Editing a two-helix minibinder against a Pseudomonas transducer domain

The target is a methyl-accepting transducer domain-containing protein from an unclassified Pseudomonas, and the sequence used here may be just one domain of it.

Target sequence: MAQIRSGADDVIRSVDTIAAVITEQVRVTREMVSRVESVSTGTGALSANAGRSAVAAATWSNWRGHWINCRRASMSLEPGLVPSEYRSPL

The site is a long helical face running roughly from target I4 to A50. It is rich in valine and isoleucine, with polar and charged residues such as D16, Q25 and R35 along the way. The binder has 91 residues and lays two helices, joined by a loop, along this face.

Starting binder: SLESRAKSLLKTIKKYIKIAKATLKKVKSLQKQVKAIAGSAPPAEVAKLQKELKSLEKILKKPIKTLKSPKSKVKALIKIIKALIALASNS

Predicted structure:
């Protein structure tokens, strides 16, 4: 009976020690989940902005290429119909 | 009871290992997303997100690794508790 009581006391102490370790790891994990959710939101916003920037850059590239080709093909366009100089896309 | 408490601890350990692994997978997915837009996004914002994701990856690997030993110990403790109950019943 003394060996059983001593074994039970050791088990109780081990359970308490492990509970403390788990409580800390649960707290850390919950904090990290919250931070990942914040980063996920920020990444989504940045991705949306990058999509708009990519569209703008593609439009600009197409405009510049079109402008160069128009000049090379010796276009006789009215000045108002051809970009008068290098201009950013709208 | 002591057995019930030990079983609850084991359930919590398994739950949080699973959560940490799923969250680490999300971090790695976000790293790929940020890398994919790096050329089209402001460099300062990309660098900020990459730094935070690297920190999160490092920190999330810790619970996954450190909870394995407690998991094994609690499993062993449940077996010991059952044995002690059986001995008390047989005496």
């Amino acid at each position: 009976m003394a060996q059983i009581r001593s074994g039970a006391d050791d088990v109780i102490r081990s359970v308490d020690t492990i509970a403390a370790v788990i409580t800390e790891q649960v707290r850390v994990t919950r904090e990290m989940v919250s931070r990942v959710e914040s980063v996920s939101t920020g990444t989504g916003a940045l991705s949306a902005n990058a999509g708009r920037s990519a569209v703008a850059a593609a439009t600009w590239s197409n405009w510049r290429g079109h402008w160069i080709n128009c000049r090379r093909a010796s276009m006789s366009l009215e000045p108002g119909l051809v970009p008068s100089e290098y201009r950013s896309p709208l | 009871s002591l057995e019930s408490r030990a079983k609850s601890l084991l359930k919590t350990i398994k739950k949080y290992i699973k959560i940490a692994k799923a969250t680490l997978k999300k971090v790695k997915s976000l790293q790929k997303q940020v890398k994919a837009i790096a050329g089209s996004a402001p460099p300062a914002e990309v660098a900020k997100l990459q730094k935070e994701l690297k920190s999160l990856e490092k920190i999330l690997k810790k619970p996954i690794k450190t909870l394995k030993s407690p998991k094994s110990k609690v499993k062993a403790l449940i077996k010991i508790i059952k044995a002690l109950i059986a001995l008390a019943s047989n005496s």

Every structure and outcome here is computed by prediction, and none is measured. Each step edits the binder and compares the result with the baseline, the best design up to that point.

Step 1. With L30I and S40T, predicted binding remains comparable, and the baseline stays. In the first helix, the binder's I30 rests against target S40 and T43 just as leucine does. The binder's own S40, in the loop, only grazes target A50 and A54, and threonine grazes A50. Both swaps are conservative and leave the interface much as it was.

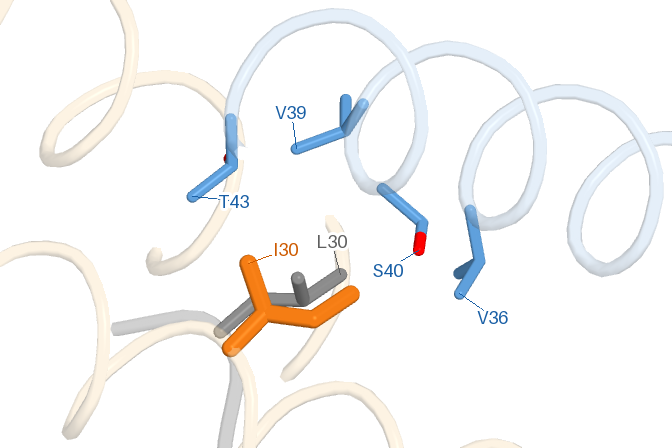
L30I near target V36, V39, S40 and T43, with the old side chain gray, the new one orange and target residues blue. The close-ups each come from a single predicted structure, whose polar contacts are dashed; the text follows the consensus of the predictions, so the two can differ.

Step 2. The R5A and A41S variant's affinity is estimated to be far below the baseline's, and it is dropped. In the baseline, the binder's R5 lies against target V15 and forms a salt bridge with D16, while A41 in the loop touches target L46. The variant cannot be placed on the target with confidence. Removing a charge pair or putting a hydroxyl beside a leucine could each be costly, but this step cannot separate them.

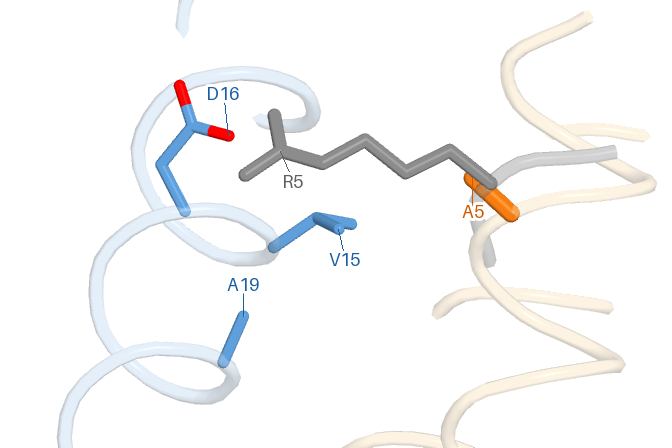
R5A near target V15, D16 and A19.

Step 3. The expected effect of L9W on affinity is detrimental, so leucine stays. L9, in the first helix, sits against target A19 and I22, and tryptophan extends this to V15 and I18. A few contacts appear farther along, but the binder's L2 loses target V11 and V15, and R5 loses V15 too. The large ring may gain its reach by displacing the start of the helix.

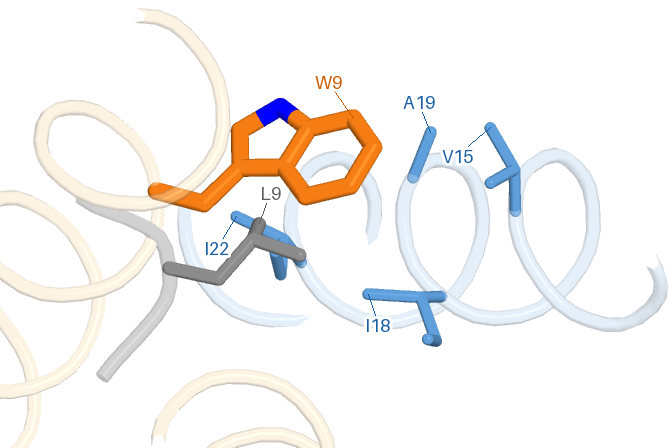
L9W near target V15, I18, A19 and I22.

Step 4. Modelled binding deteriorates after I59Y and K73Y, both in the second helix, and neither is kept. I59 leans on target M32, which tyrosine only brushes. Y73 keeps the lysine's contact with target I18 and adds S14, while the binder's I80 loses target V11. The weakened M32 contact is a plausible cause, though either ring could be responsible.

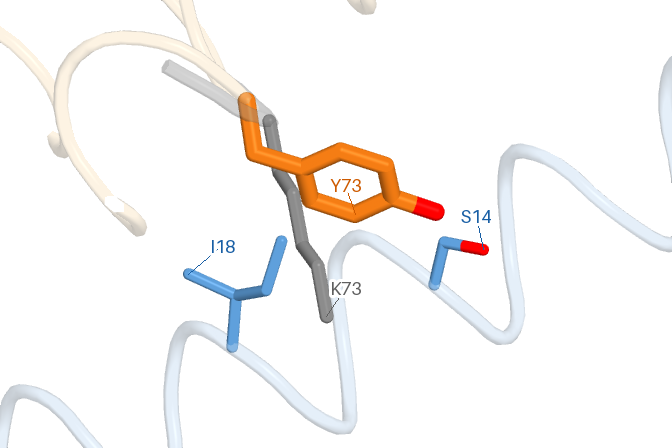
K73Y near target S14 and I18.

Step 5. For R5Q with L30K, estimated affinity is lower than the baseline's, and the pair is discarded. Glutamine has no stable contact to replace arginine's hold on target V15 and D16. K30 gains a hydrogen bond to target S40 but gives up leucine's contact with T43. Both variants lacking R5 fare badly, which suggests the salt bridge matters, although each carries a second edit.

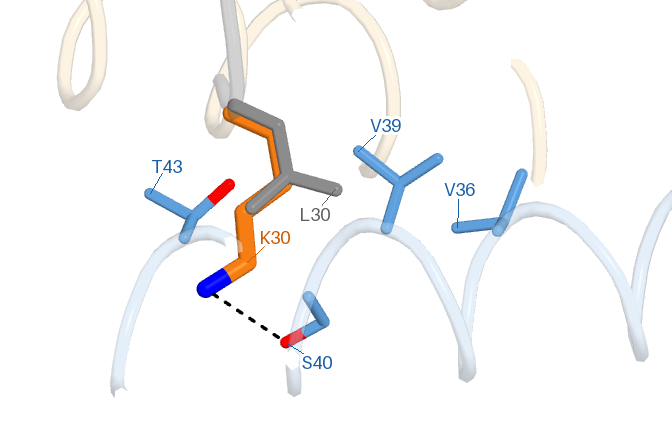
L30K near target V36, V39, S40 and T43.

Step 6. The predicted effect of I19A is strongly detrimental, so I19 remains. This first-helix isoleucine makes only glancing contact with target T29 and V33, yet with alanine there is no reliable model of the complex. The contacts do not explain so large a loss. Perhaps I19 supports the binder's own fold.

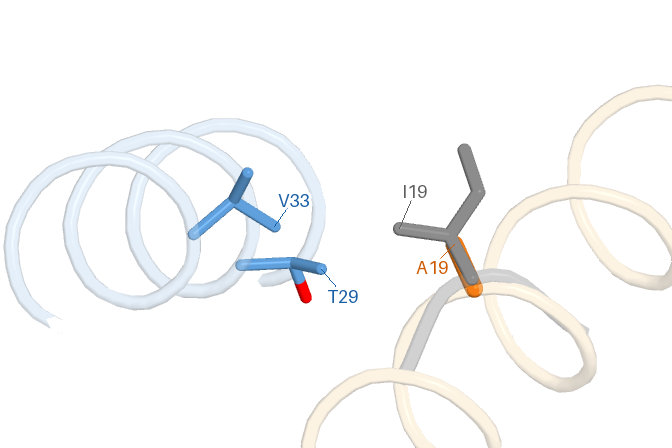
I19A near target T29 and V33, with the variant overlaid on the earlier design's pose.

Step 7. After L53W, computed binding deteriorates sharply, and the baseline is unchanged. L53, in the second helix, nestles against target V39, and the tryptophan variant finds no convincing bound position. A likely reading is that the helices meet too closely here to admit a double ring.

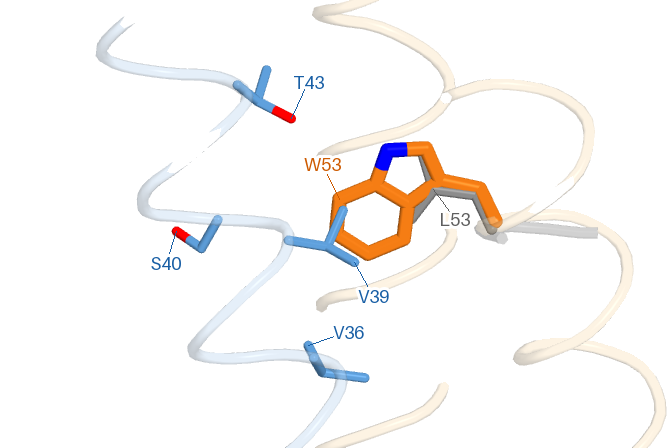
L53W near target V36, V39, S40 and T43, with the variant overlaid on the earlier design's pose.

Step 8. The A41P variant's estimated affinity falls below the baseline's, so alanine stays. Proline loses the loop's contact with target L46, and the binder's E45 lets go of L46 as well. Proline restricts the backbone and may reshape the turn. Together with the serine variant in step 2, this hints that the loop is sensitive at this position.

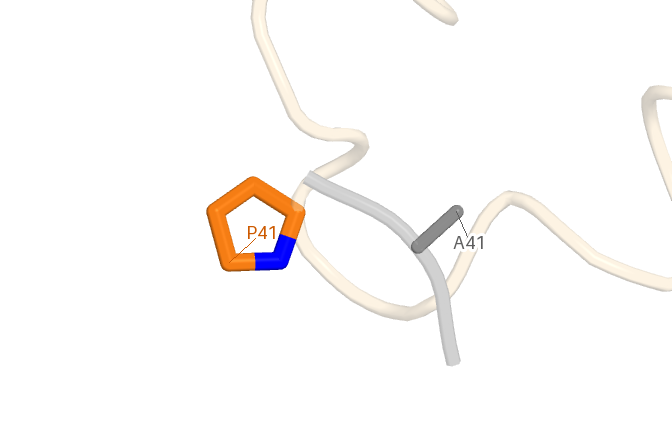
A41P, with the old binder overlaid on the new pose and no target residue near enough to draw.

Step 9. The expected effect of L49Y with L56I is beneficial, and this variant becomes the baseline. In the second helix, L49 reaches only target L46, whereas tyrosine spreads across V39, G42, T43 and L46. Glycine has no side chain, so G42 probably leaves a shallow hollow for a flat ring. I56 keeps leucine's contacts with target R35 and V36 and adds M32. Elsewhere, the binder's S55 gains a hydrogen bond to target R35, I19 meets T29 and L67 meets I22, while V27 loses V36 and L30 loses T43. The credit belongs to the pair, since neither edit is tried alone.

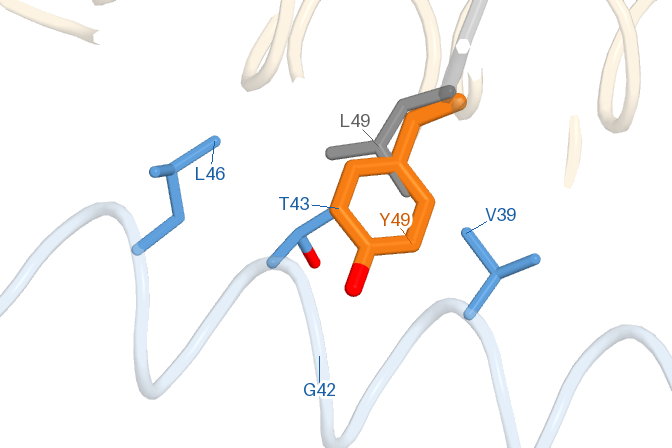
L49Y near target V39, G42, T43 and L46, with the old binder overlaid on the new pose.

Step 10. Predicted binding stays comparable after I59L and L84F, and they are not carried forward. Leucine at 59 meets target M32 as isoleucine does. Near the end of the second helix, F84 trades leucine's contact with target A8 for one with target L90. Exchanging one nonpolar partner for another seems to bring no net gain.

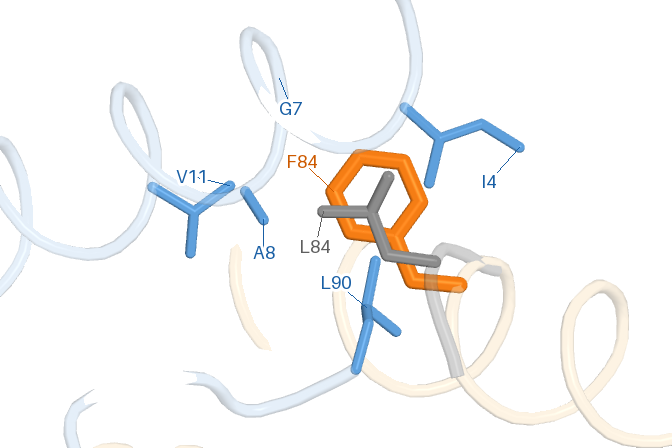
L84F near target I4, G7, A8, V11 and L90.

Step 11. The I56W variant's affinity is estimated to be much lower than the baseline's, so I56 stays. Isoleucine fits among target M32, R35 and V36, but with tryptophan the binder has no dependable placement. Leucine and isoleucine both sit comfortably here, which suggests room for a medium aliphatic side chain and little more.

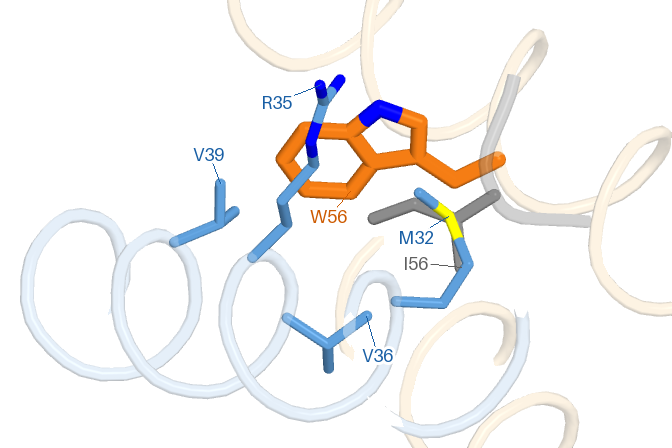
I56W near target M32, R35, V36 and V39.

Step 12. The modelled effect of P63I on affinity is beneficial, and it joins the baseline. The proline, midway along the second helix, only skims target Q25, V28 and T29, while isoleucine settles against V28 and T29. The binder's L9 also gains target I18, and P70 takes over from L67 at target I22. Isoleucine probably fills a gap beside the methyl groups of valine and threonine, and restoring a backbone NH may steady the helix too.

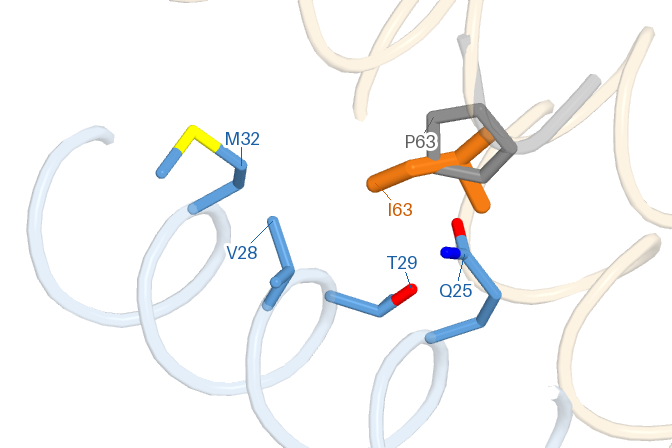
P63I near target Q25, V28, T29 and M32.

Step 13. With Q33K and I37V, computed binding remains comparable, and the baseline holds. Late in the first helix, Q33 has only a faint contact with target T43 and S47, and lysine has no consistent partner. V37 keeps isoleucine's contacts with target L46 and S47, so the shorter branched side chain appears sufficient.

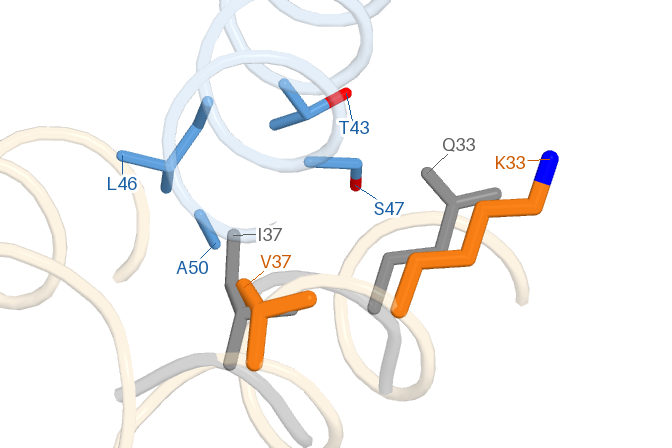
I37V and Q33K near target T43, L46, S47 and A50.

Step 14. Estimated affinity for the Y16H variant is lower than the baseline's, and tyrosine is retained. Y16, in the first helix, covers target V26 and T29 and hydrogen-bonds to R30. Histidine keeps only V26, and the binder's R5 and T66 lose their nonpolar contacts with target V15 and Q25. The smaller ring apparently cannot both cover the patch and reach the arginine.

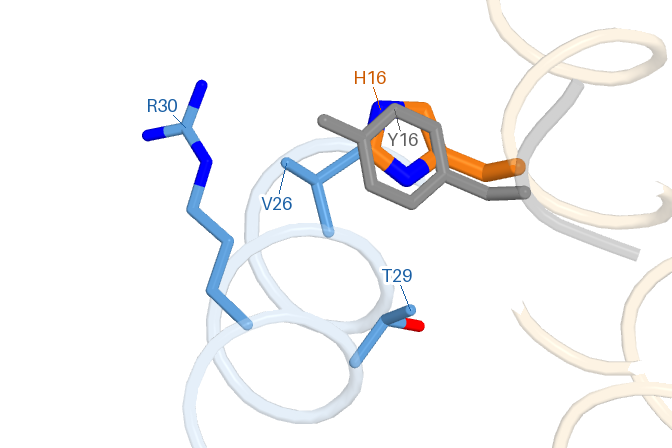
Y16H near target V26, T29 and R30.

Step 15. No clear effect on affinity is expected from P70N, so it is left out. In the second helix, asparagine keeps proline's contact with target I22 and adds I18. The binder's L77 gains target V15, but R5 loses V15, and both I19 and I63 lose T29. These changes seem to cancel, so replacing a helical proline is no guarantee of a predicted gain.

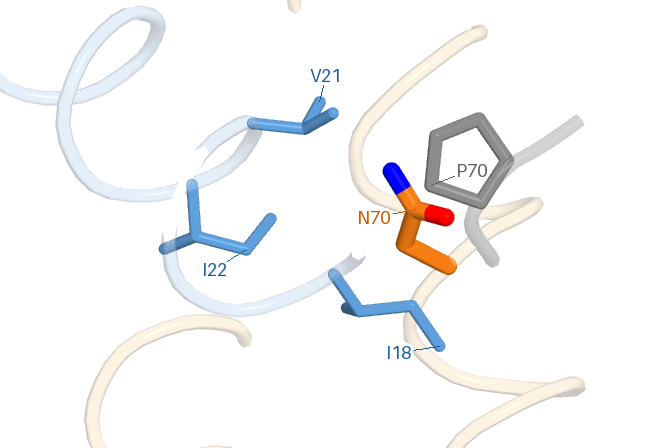
P70N near target I18, V21 and I22.

Step 16. Modelled binding is comparable after A83I, which is not adopted. Neither side chain at this second-helix position makes lasting contact with the target, so the added bulk has nothing there to cover. The binder's I19 and I80 lose target T29 and V11 at no evident cost.

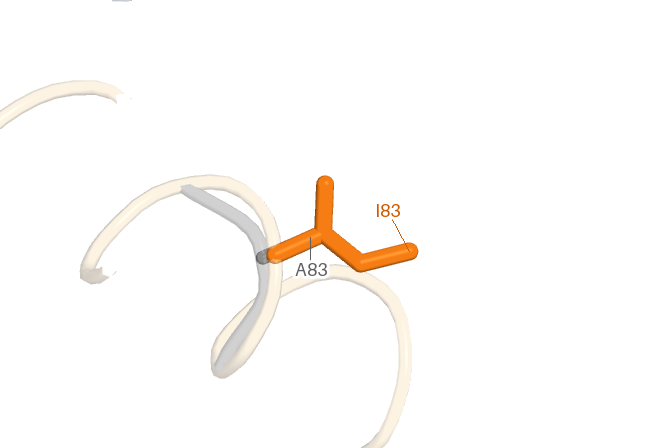
A83I, with the old binder overlaid on the new pose and no target residue near enough to draw.

Step 17. The I59T variant's affinity is estimated to be close to the baseline's, and I59 stays. Threonine still touches target M32, presumably through its methyl group. Isoleucine, leucine and threonine all maintain this contact, unlike the tyrosine of step 4.

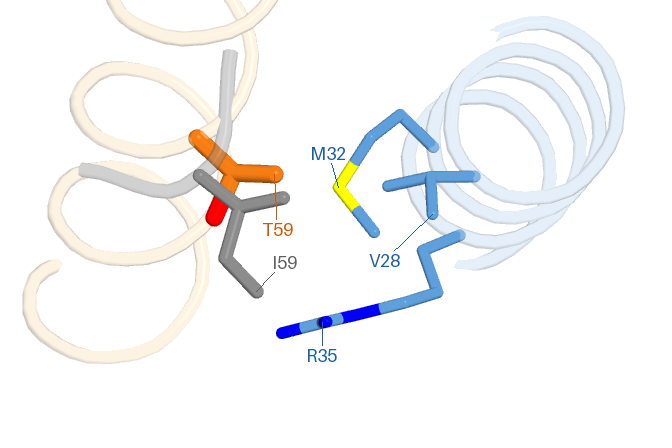
I59T near target V28, M32 and R35.

Step 18. For K28F with I59T, little effect on affinity is expected, and the baseline stands. T59 again meets target M32, while neither lysine nor phenylalanine at first-helix position 28 engages the target. Since I59T alone is neutral, the ring appears to add nothing.

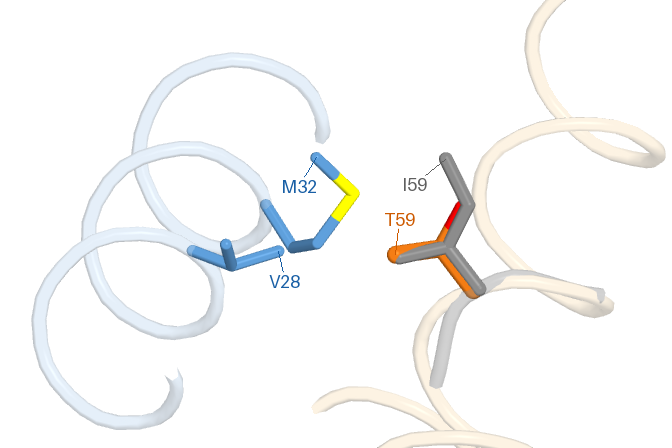
I59T near target V28 and M32, with the old binder overlaid on the new pose.

The best design carries L49Y, L56I and P63I. Its predicted binding is far better than the starting binder's, and its interface is modelled with confidence.

Final binder: SLESRAKSLLKTIKKYIKIAKATLKKVKSLQKQVKAIAGSAPPAEVAKYQKELKSIEKILKKIIKTLKSPKSKVKALIKIIKALIALASNS

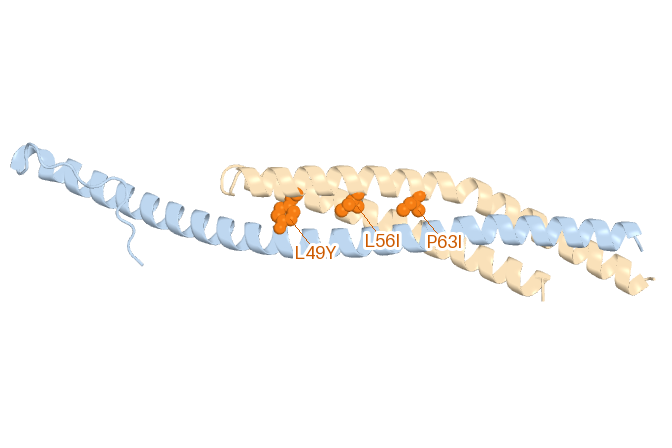
The whole final complex, with the target pale blue, the binder pale orange and side chains that differ from the start as orange spheres.

What this target wants, as far as the predictions go, is close nonpolar coverage along its helix. They favor medium aliphatic side chains at binder positions 9, 53, 56 and 63, facing target I22, V39, M32 and V28 respectively, along with isoleucine at 19 and alanine in the loop at 41. The binder's L2, L77, I81 and L84 cover the end around target I4 to V15, though most of them go untested. Tyrosine is favored at 16, where it reaches target R30, and, alongside I56, at 49 over target G42. The modelled polar anchors are binder R5 with target D16, and binder E52 and S55 with target R35.

The predictions argue against tryptophan at 9, 53 or 56, proline at 41 or 63, and shrinking I19 or Y16. Less certainly, they also argue against removing R5. Positions 30, 37 and 59 tolerate modest swaps, while extra hydrophobic bulk away from the target, as at 28 and 83, brings no predicted benefit.